Sequence changes in a minibinder against ribosomal protein uL22

The target is large ribosomal subunit protein uL22 from Verrucomicrobiota.

Target sequence: MEILAVTKGVRMSPLKVRAVTTQIQGMHALEAQALLANVPRKSARLVSKTLKSAMANAENIIDEWKVEDLRDRISELEQKVSSTNNKKTRRSSQAKIDAYQSFIDSPHKLEQTMLYIKEATVGDAPTMKRWRPRARGSASPILKRSCHIRIVLTDQI

Starting binder: NLRRKRRQIRKLIRRVIREIRRQVPRQRRLLRRQIRSVYEVYLYDDDYDEEERIELIRNLIKIMKRSFRRRMRHYFERKIRILRYRIRRVLRQQ

Predicted complex (target, then binder):
Amino acid sequence: MEILAVTKGVRMSPLKVRAVTTQIQGMHALEAQALLANVPRKSARLVSKTLKSAMANAENIIDEWKVEDLRDRISELEQKVSSTNNKKTRRSSQAKIDAYQSFIDSPHKLEQTMLYIKEATVGDAPTMKRWRPRARGSASPILKRSCHIRIVLTDQI
Amino acid sequence: NLRRKRRQIRKLIRRVIREIRRQVPRQRRLLRRQIRSVYEVYLYDDDYDEEERIELIRNLIKIMKRSFRRRMRHYFERKIRILRYRIRRVLRQQ
């Protein structure tokens, strides 16, 4: 299972952010947050924000696939299968039952405490130009680099 | 038939050992790269006092090593759990 989060248009040099994402590659997600909290750099806080988003996405998926809820959902679908006359609805409902039961019976378990950073990567984004007035009536450009931060979490290494 | 089941179980065990032999060196190389990055980025950073740099580096490496030990433990536990499940299925084939 892979969980993705992307933050686009981050106003920070890709180089500065890559220094931080290299350090968290493969880490347990919670340990990576602890590491980022210790780094006294704005780039670490920006990466931490994207990581928090990925962990929130993971929490939503974990909640969807809780075994207790799946058992209740299977029970509801079994009632629907026995009571419906619609062949398509019966087949669709049975397919869902089979998928949920297969997940319950499997040795796999998805928990937020077992998530690892599969990828932490930085993509280039458009550079913005800002102009600084000069005393002689001219202007000089200021280049503002930006980037995209991508984090993929996994329950398997 | 016990002979066939025993042969299937041996194949499952060999596969897990082969996977572990591939993955462990990969994870060790990743840890080395992370540690190297910490020194490259922070050891010569003039923004900090020398004592602050050393303490920062020490703390980050401690977290990296703790994470390495945890993920290797979970990896082995997961491999063993899946192997036990597959062995149990082979033994039930009758």

All structures and outcomes here come from computational prediction, and none is measured.

Variant 1. Were the binder to take on Y85→F, predicted binding would stay about the same. Both rings rest against target P107 from the binder's second helix, so the tyrosine hydroxyl appears to add little in this pose. The starting binder remains the working design.

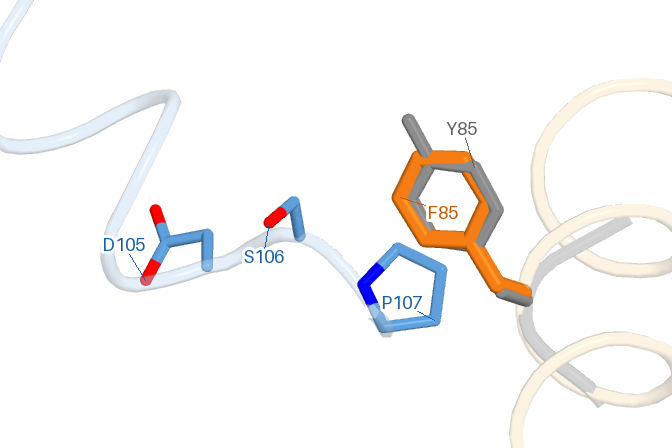
Y85→F near target D105, S106 and P107, with the old side chain in gray, the new one in orange and target residues in blue. These views use one predicted model apiece and draw its polar contacts as dashes; the text goes by what most predictions agree on, which may be fewer bonds.

Variant 2. When Q34→N + E40→R + M64→Q is modeled, the complex is stabilized. In the first helix, binder Q34 hydrogen-bonds to the backbone of target Q23 and Q25, while the shorter N34 keeps only the Q25 bond. In the second, binder M64 lies against target Q23 and L35. Its replacement, Q64, retains L35, reaches target M27 and takes up a bond to the target Q23 backbone. Binder R40 just grazes target T22, where E40 has no lasting contact.

Elsewhere, binder S37 moves its hydrogen bond from target Q23 to T22, binder V41 meets target A19, and binder R81 and Y85 leave target P107. Glutamine plausibly suits position 64 by offering both carbon surface and a hydrogen-bonding tip, but no single change can be credited. All three enter the working design.

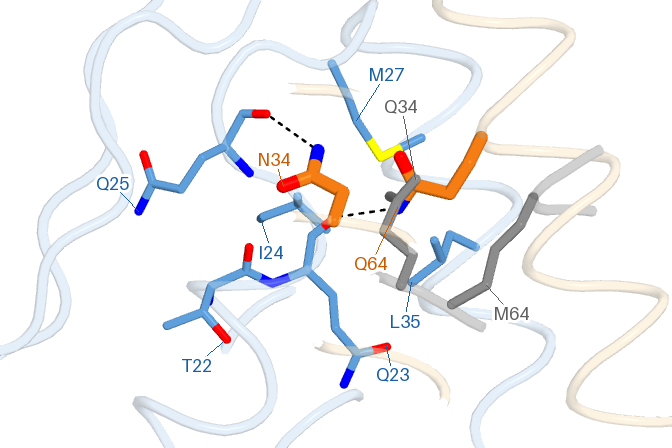
Q34→N and M64→Q among target T22, Q23, Q25, M27 and L35.

Variant 3. With H74→N, the binder is predicted to hold the target more tightly. In the second helix, histidine touches target M114 and Y116 and hydrogen-bonds to the latter. Asparagine keeps that bond and the M114 contact without lying against Y116, and binder Q23 gains contact with target I157. The smaller amide may make the same bond with less crowding. N74 joins the working design.

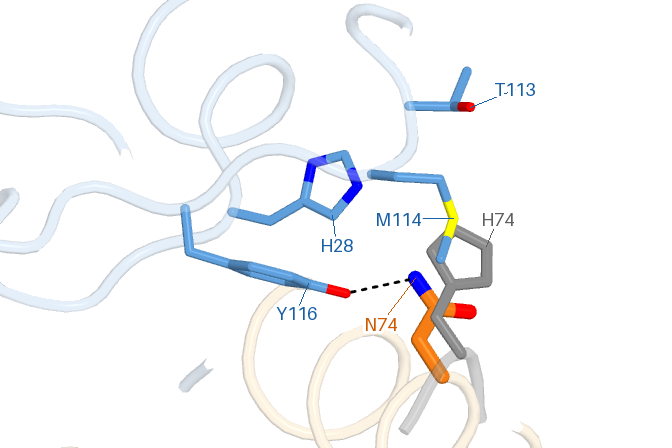
H74→N beside target H28, T113, M114 and Y116.

Variant 4. Computed against the working design, L30→F + L56→P + R78→K is strongly negative for binding. Beforehand, binder L30 sits against target Q25 and G26, L56 skims target N38, and R78 meets target Q156. The variant cannot be placed reliably, so its contacts are unknown. Proline at 56 could distort the second helix, though any of the changes may contribute. None is kept.

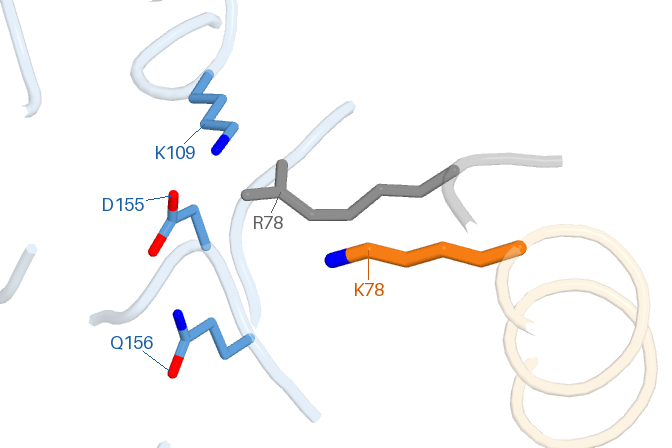
R78→K near target K109, D155 and Q156.

Variant 5. As far as predicted binding goes, Q27→R + R66→Y + R71→S is highly detrimental. Binder Y66 still touches target E31 but cannot form arginine's salt bridge. Binder R71 bonds to the target G26 backbone and spans M27, Y116 and I157, of which the short serine reaches only Y116. Binder R27 adds a backbone bond to target I157, while binder Q23 loses its own. The two lost arginines are plausible causes, but the effects are not separated, and the variant is dropped.

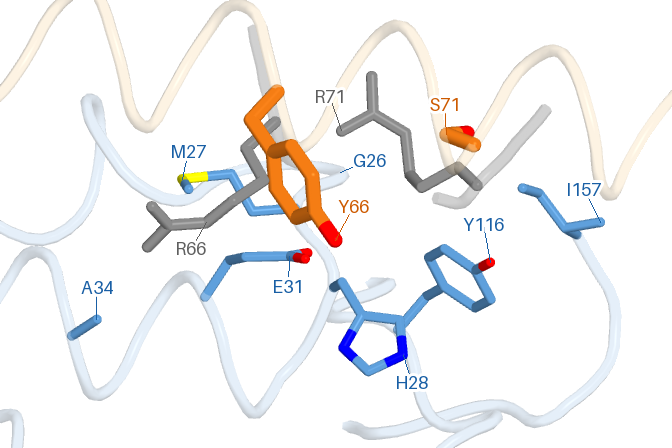
R71→S and R66→Y with target G26, M27, E31, Y116 and I157.

Variant 6. The binder with L30→F + R70→Q + R81→I is a much weaker predicted hit than the working design. Binder F30 fails to keep leucine's contacts with target Q25 and G26. Neutral Q70 stays against target H28 but gives up the salt bridge to E31. Binder position 81 is marginal with either side chain. A new salt bridge from binder R78 to target D155 apparently cannot offset the losses, and the working design stands.

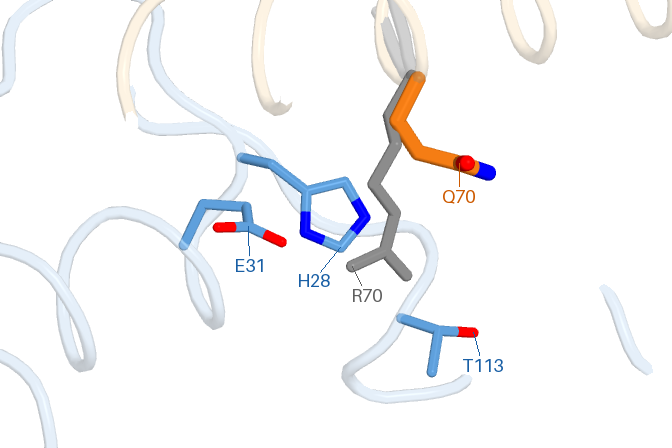
R70→Q next to target H28, E31 and T113.

Variant 7. Were the binder to carry F76→V, the expected result would be essentially no change in binding. Neither side chain at this second-helix position makes lasting contact with the target, which probably explains the tolerance. Binder Q23 loses its bond to target I157 at no evident cost. F76 stays.

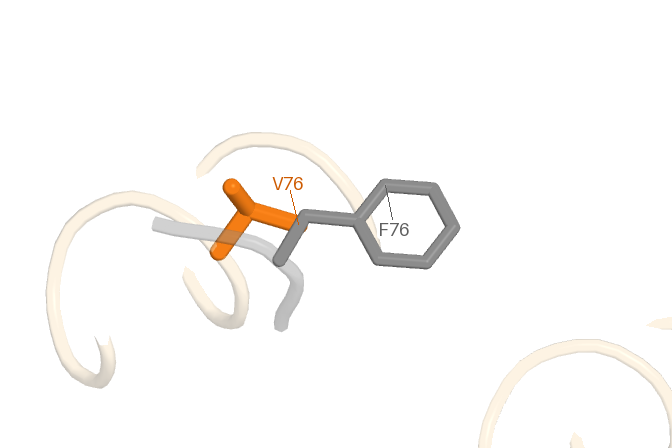
F76→V, with no target residue close enough to be drawn.

Variant 8. When R66→G is modeled, the complex is greatly destabilized. The salt bridge to target E31 disappears, leaving only a faint contact. Binder S67 gains a hydrogen bond to E31, but binder I63 loses target E31 and A34, and binder Q64 loses target M27. This lone change shows that the model depends on R66, probably for its charge and perhaps also because glycine weakens helices. R66 is retained.

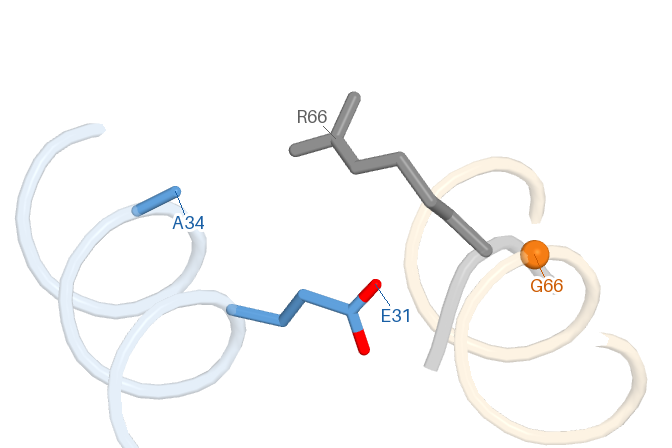
R66→G opposite target E31 and A34.

Variant 9. With Q23→M + L30→F + R71→E, the binder is predicted to bind far more loosely. No dependable complex emerges. Methionine cannot replace the side-chain bond from binder Q23 to the target I157 backbone, and glutamate cannot donate the bond from binder R71 to target G26. Binder F30 again features in a poor result, though never on its own. All three are discarded.

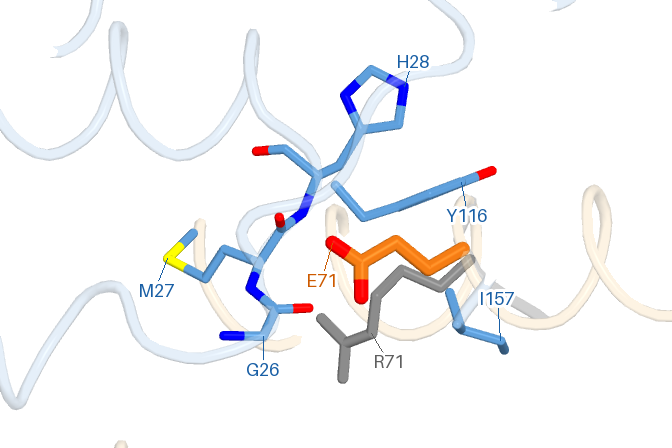
R71→E overlaid on the working design's pose, with target G26, M27, H28, Y116 and I157.

Variant 10. Computed against the working design, L56→K + I63→A + R86→D is sharply negative for binding, and the model finds no trustworthy placement. In the working design, binder I63 covers target E31, A34 and L35, and binder R86 pairs with target D98. Alanine would shrink that nonpolar cover, aspartate would face a like charge, and lysine would put a charge in place of binder L56. These are possible causes only. The variant is set aside.

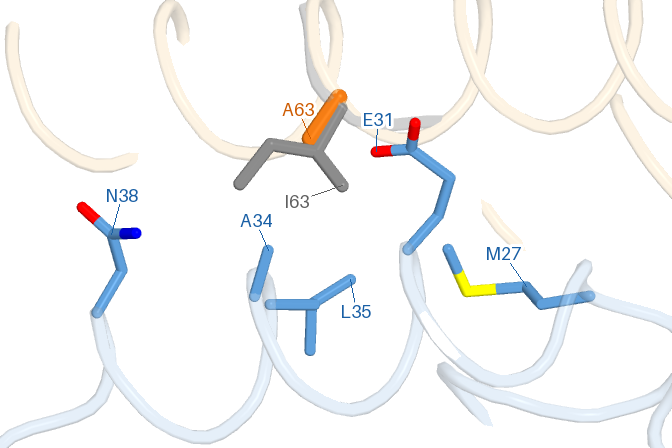
I63→A superimposed on the working design's pose, near target M27, E31, A34, L35 and N38.

Variant 11. For predicted binding, Q23→A + V38→I + Q64→V is very harmful. Binder A23 no longer reaches target I157, while binder I38 touches target Q23 as valine does. Binder V64 keeps target M27 but loses L35 and the bond to the target Q23 backbone. This fits a need for length and a polar tip at 64, without isolating it. Nothing is carried forward.

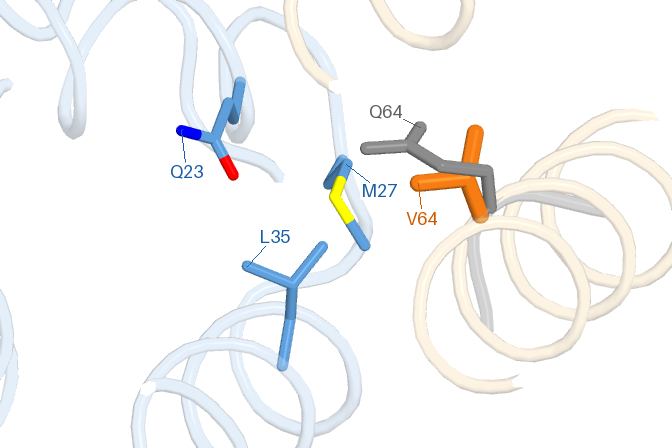
Q64→V beside target Q23, M27 and L35.

Variant 12. The binder with Q27→K is a far weaker hit in the model than the working design. From the first helix, lysine keeps glutamine's contact with target I157 and adds a bond to its backbone. Binder Q23 loses both its bond and its contact there, as happens with R27 in variant 5. A long cation may displace this neighbor, but variant 7 loses that bond harmlessly, so the contacts explain the drop only partly. Q27 stays.

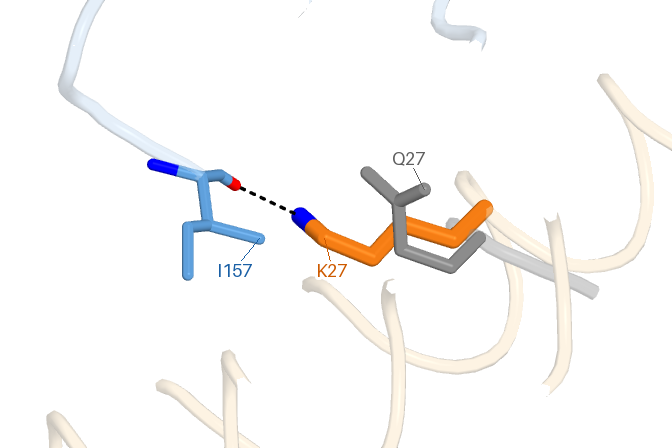
Q27→K next to target I157.

Variant 13. Were the binder to adopt Y42→D + R66→M + R70→L, the result would be a large predicted loss of binding. The model gives no convincing arrangement of the two chains. Both binder salt bridges to target E31 become impossible. Aspartate is also probably too short to replace binder Y42, which hydrogen-bonds to target Q23 and lies against Q23, V39 and R41. The working design is unchanged.

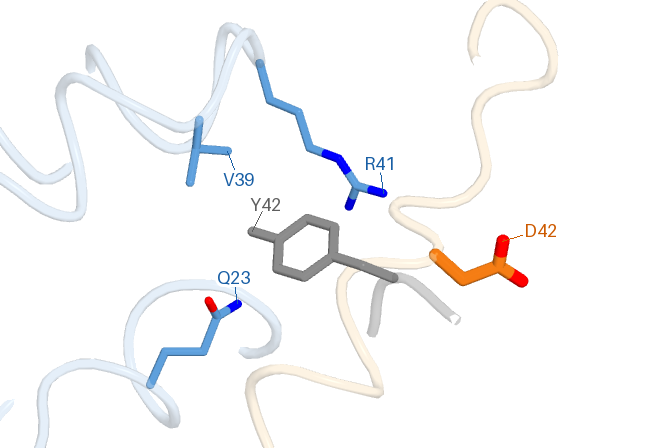
Y42→D laid over the working design's pose, with target Q23, V39 and R41.

Variant 14. When Y42→L is modeled alone, the complex is severely destabilized. Leucine holds none of the contacts that tyrosine makes from late in the first helix, and binder I63, R70 and R71 each lose a contact too. Being nonpolar is evidently insufficient here: the site seems to need the ring's reach, its hydroxyl, or both. Y42 is retained.

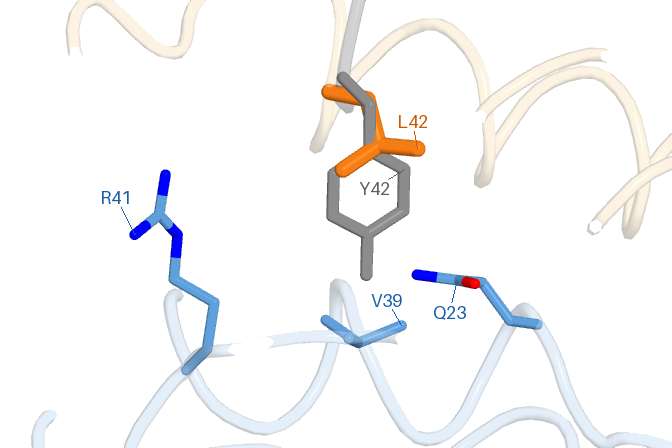
Y42→L facing target Q23, V39 and R41.

Variant 15. With L56→A, the binder is expected to bind much more loosely. Leucine only brushes target N38 and alanine makes no lasting contact, a difference too small to explain the result. Farther away, binder Y42 loses its bond to target Q23, and binder S37 switches its bond from target T22 to the A19 backbone. L56 may help position the binder's helices, which would also fit the proline and lysine results. Leucine stays.

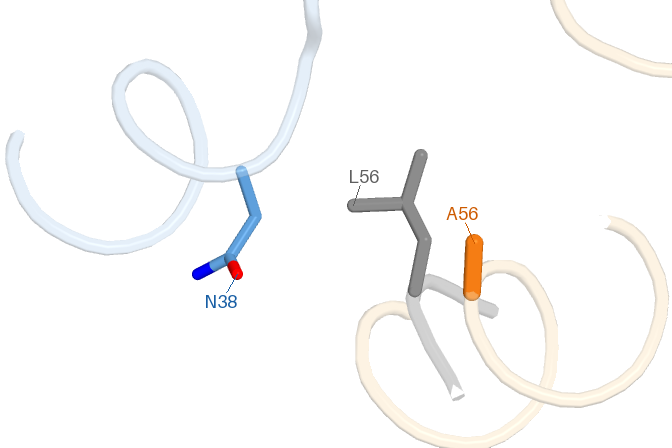
L56→A near target N38.

Variant 16. Computed against the working design, L60→R is heavily negative for binding, with no credible bound pose. From the second helix, binder L60 nestles against target L35 and V39. A long, charged side chain is probably hard to accommodate on this nonpolar patch. The change is not adopted.

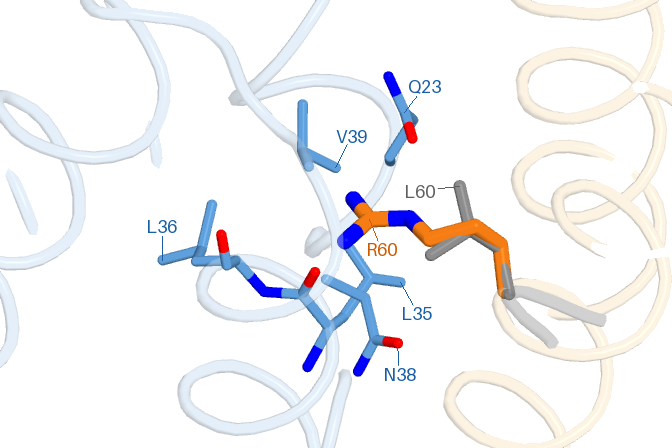
L60→R overlaid on the working design's pose, among target Q23, L35, L36, N38 and V39.

The best design overall is variant 3, carrying Q34→N + E40→R + M64→Q + H74→N. Its modeled interface is confident, and its predicted binding is far better than the starting binder's.

Final binder: NLRRKRRQIRKLIRRVIREIRRQVPRQRRLLRRNIRSVYRVYLYDDDYDEEERIELIRNLIKIQKRSFRRRMRNYFERKIRILRYRIRRVLRQQ

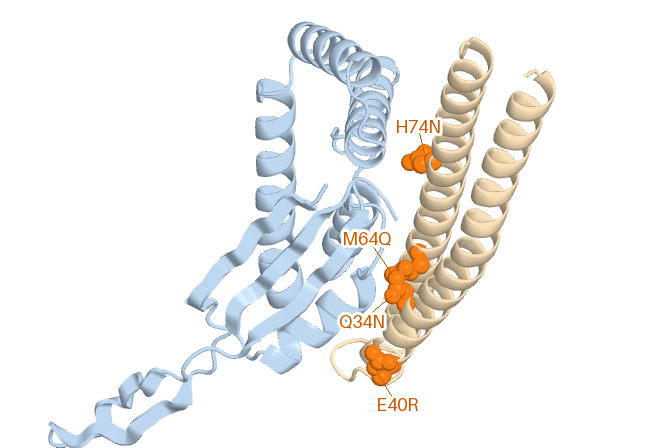
The whole final complex, with the target in pale blue, the binder in pale orange and side chains that differ from the start as orange spheres.

The predictions favor a binder with a nonpolar center flanked by well-placed polar groups. Single changes give the clearest support for leucine at binder 60 against target L35 and V39, tyrosine at 42 by target Q23, arginine at 66 against target E31, and the small amide of asparagine at 74 by target Y116. They also favor glutamine at binder 27 beside target I157, and leucine at 56 despite its slight contact.

Evidence from combined changes is less certain. It favors binder N34, Q64 and R71 bonding to the backbone of target Q25, Q23 and G26 respectively, R70 as a second partner for target E31, and binder L30 and I63 for nonpolar cover. Binder 76 tolerates valine, and 85 tolerates phenylalanine in the starting design. The predictions argue against charge at binder 60, lysine at 27, smaller side chains at 42 or 56, removal of the arginines facing target E31 and, tentatively, phenylalanine at 30.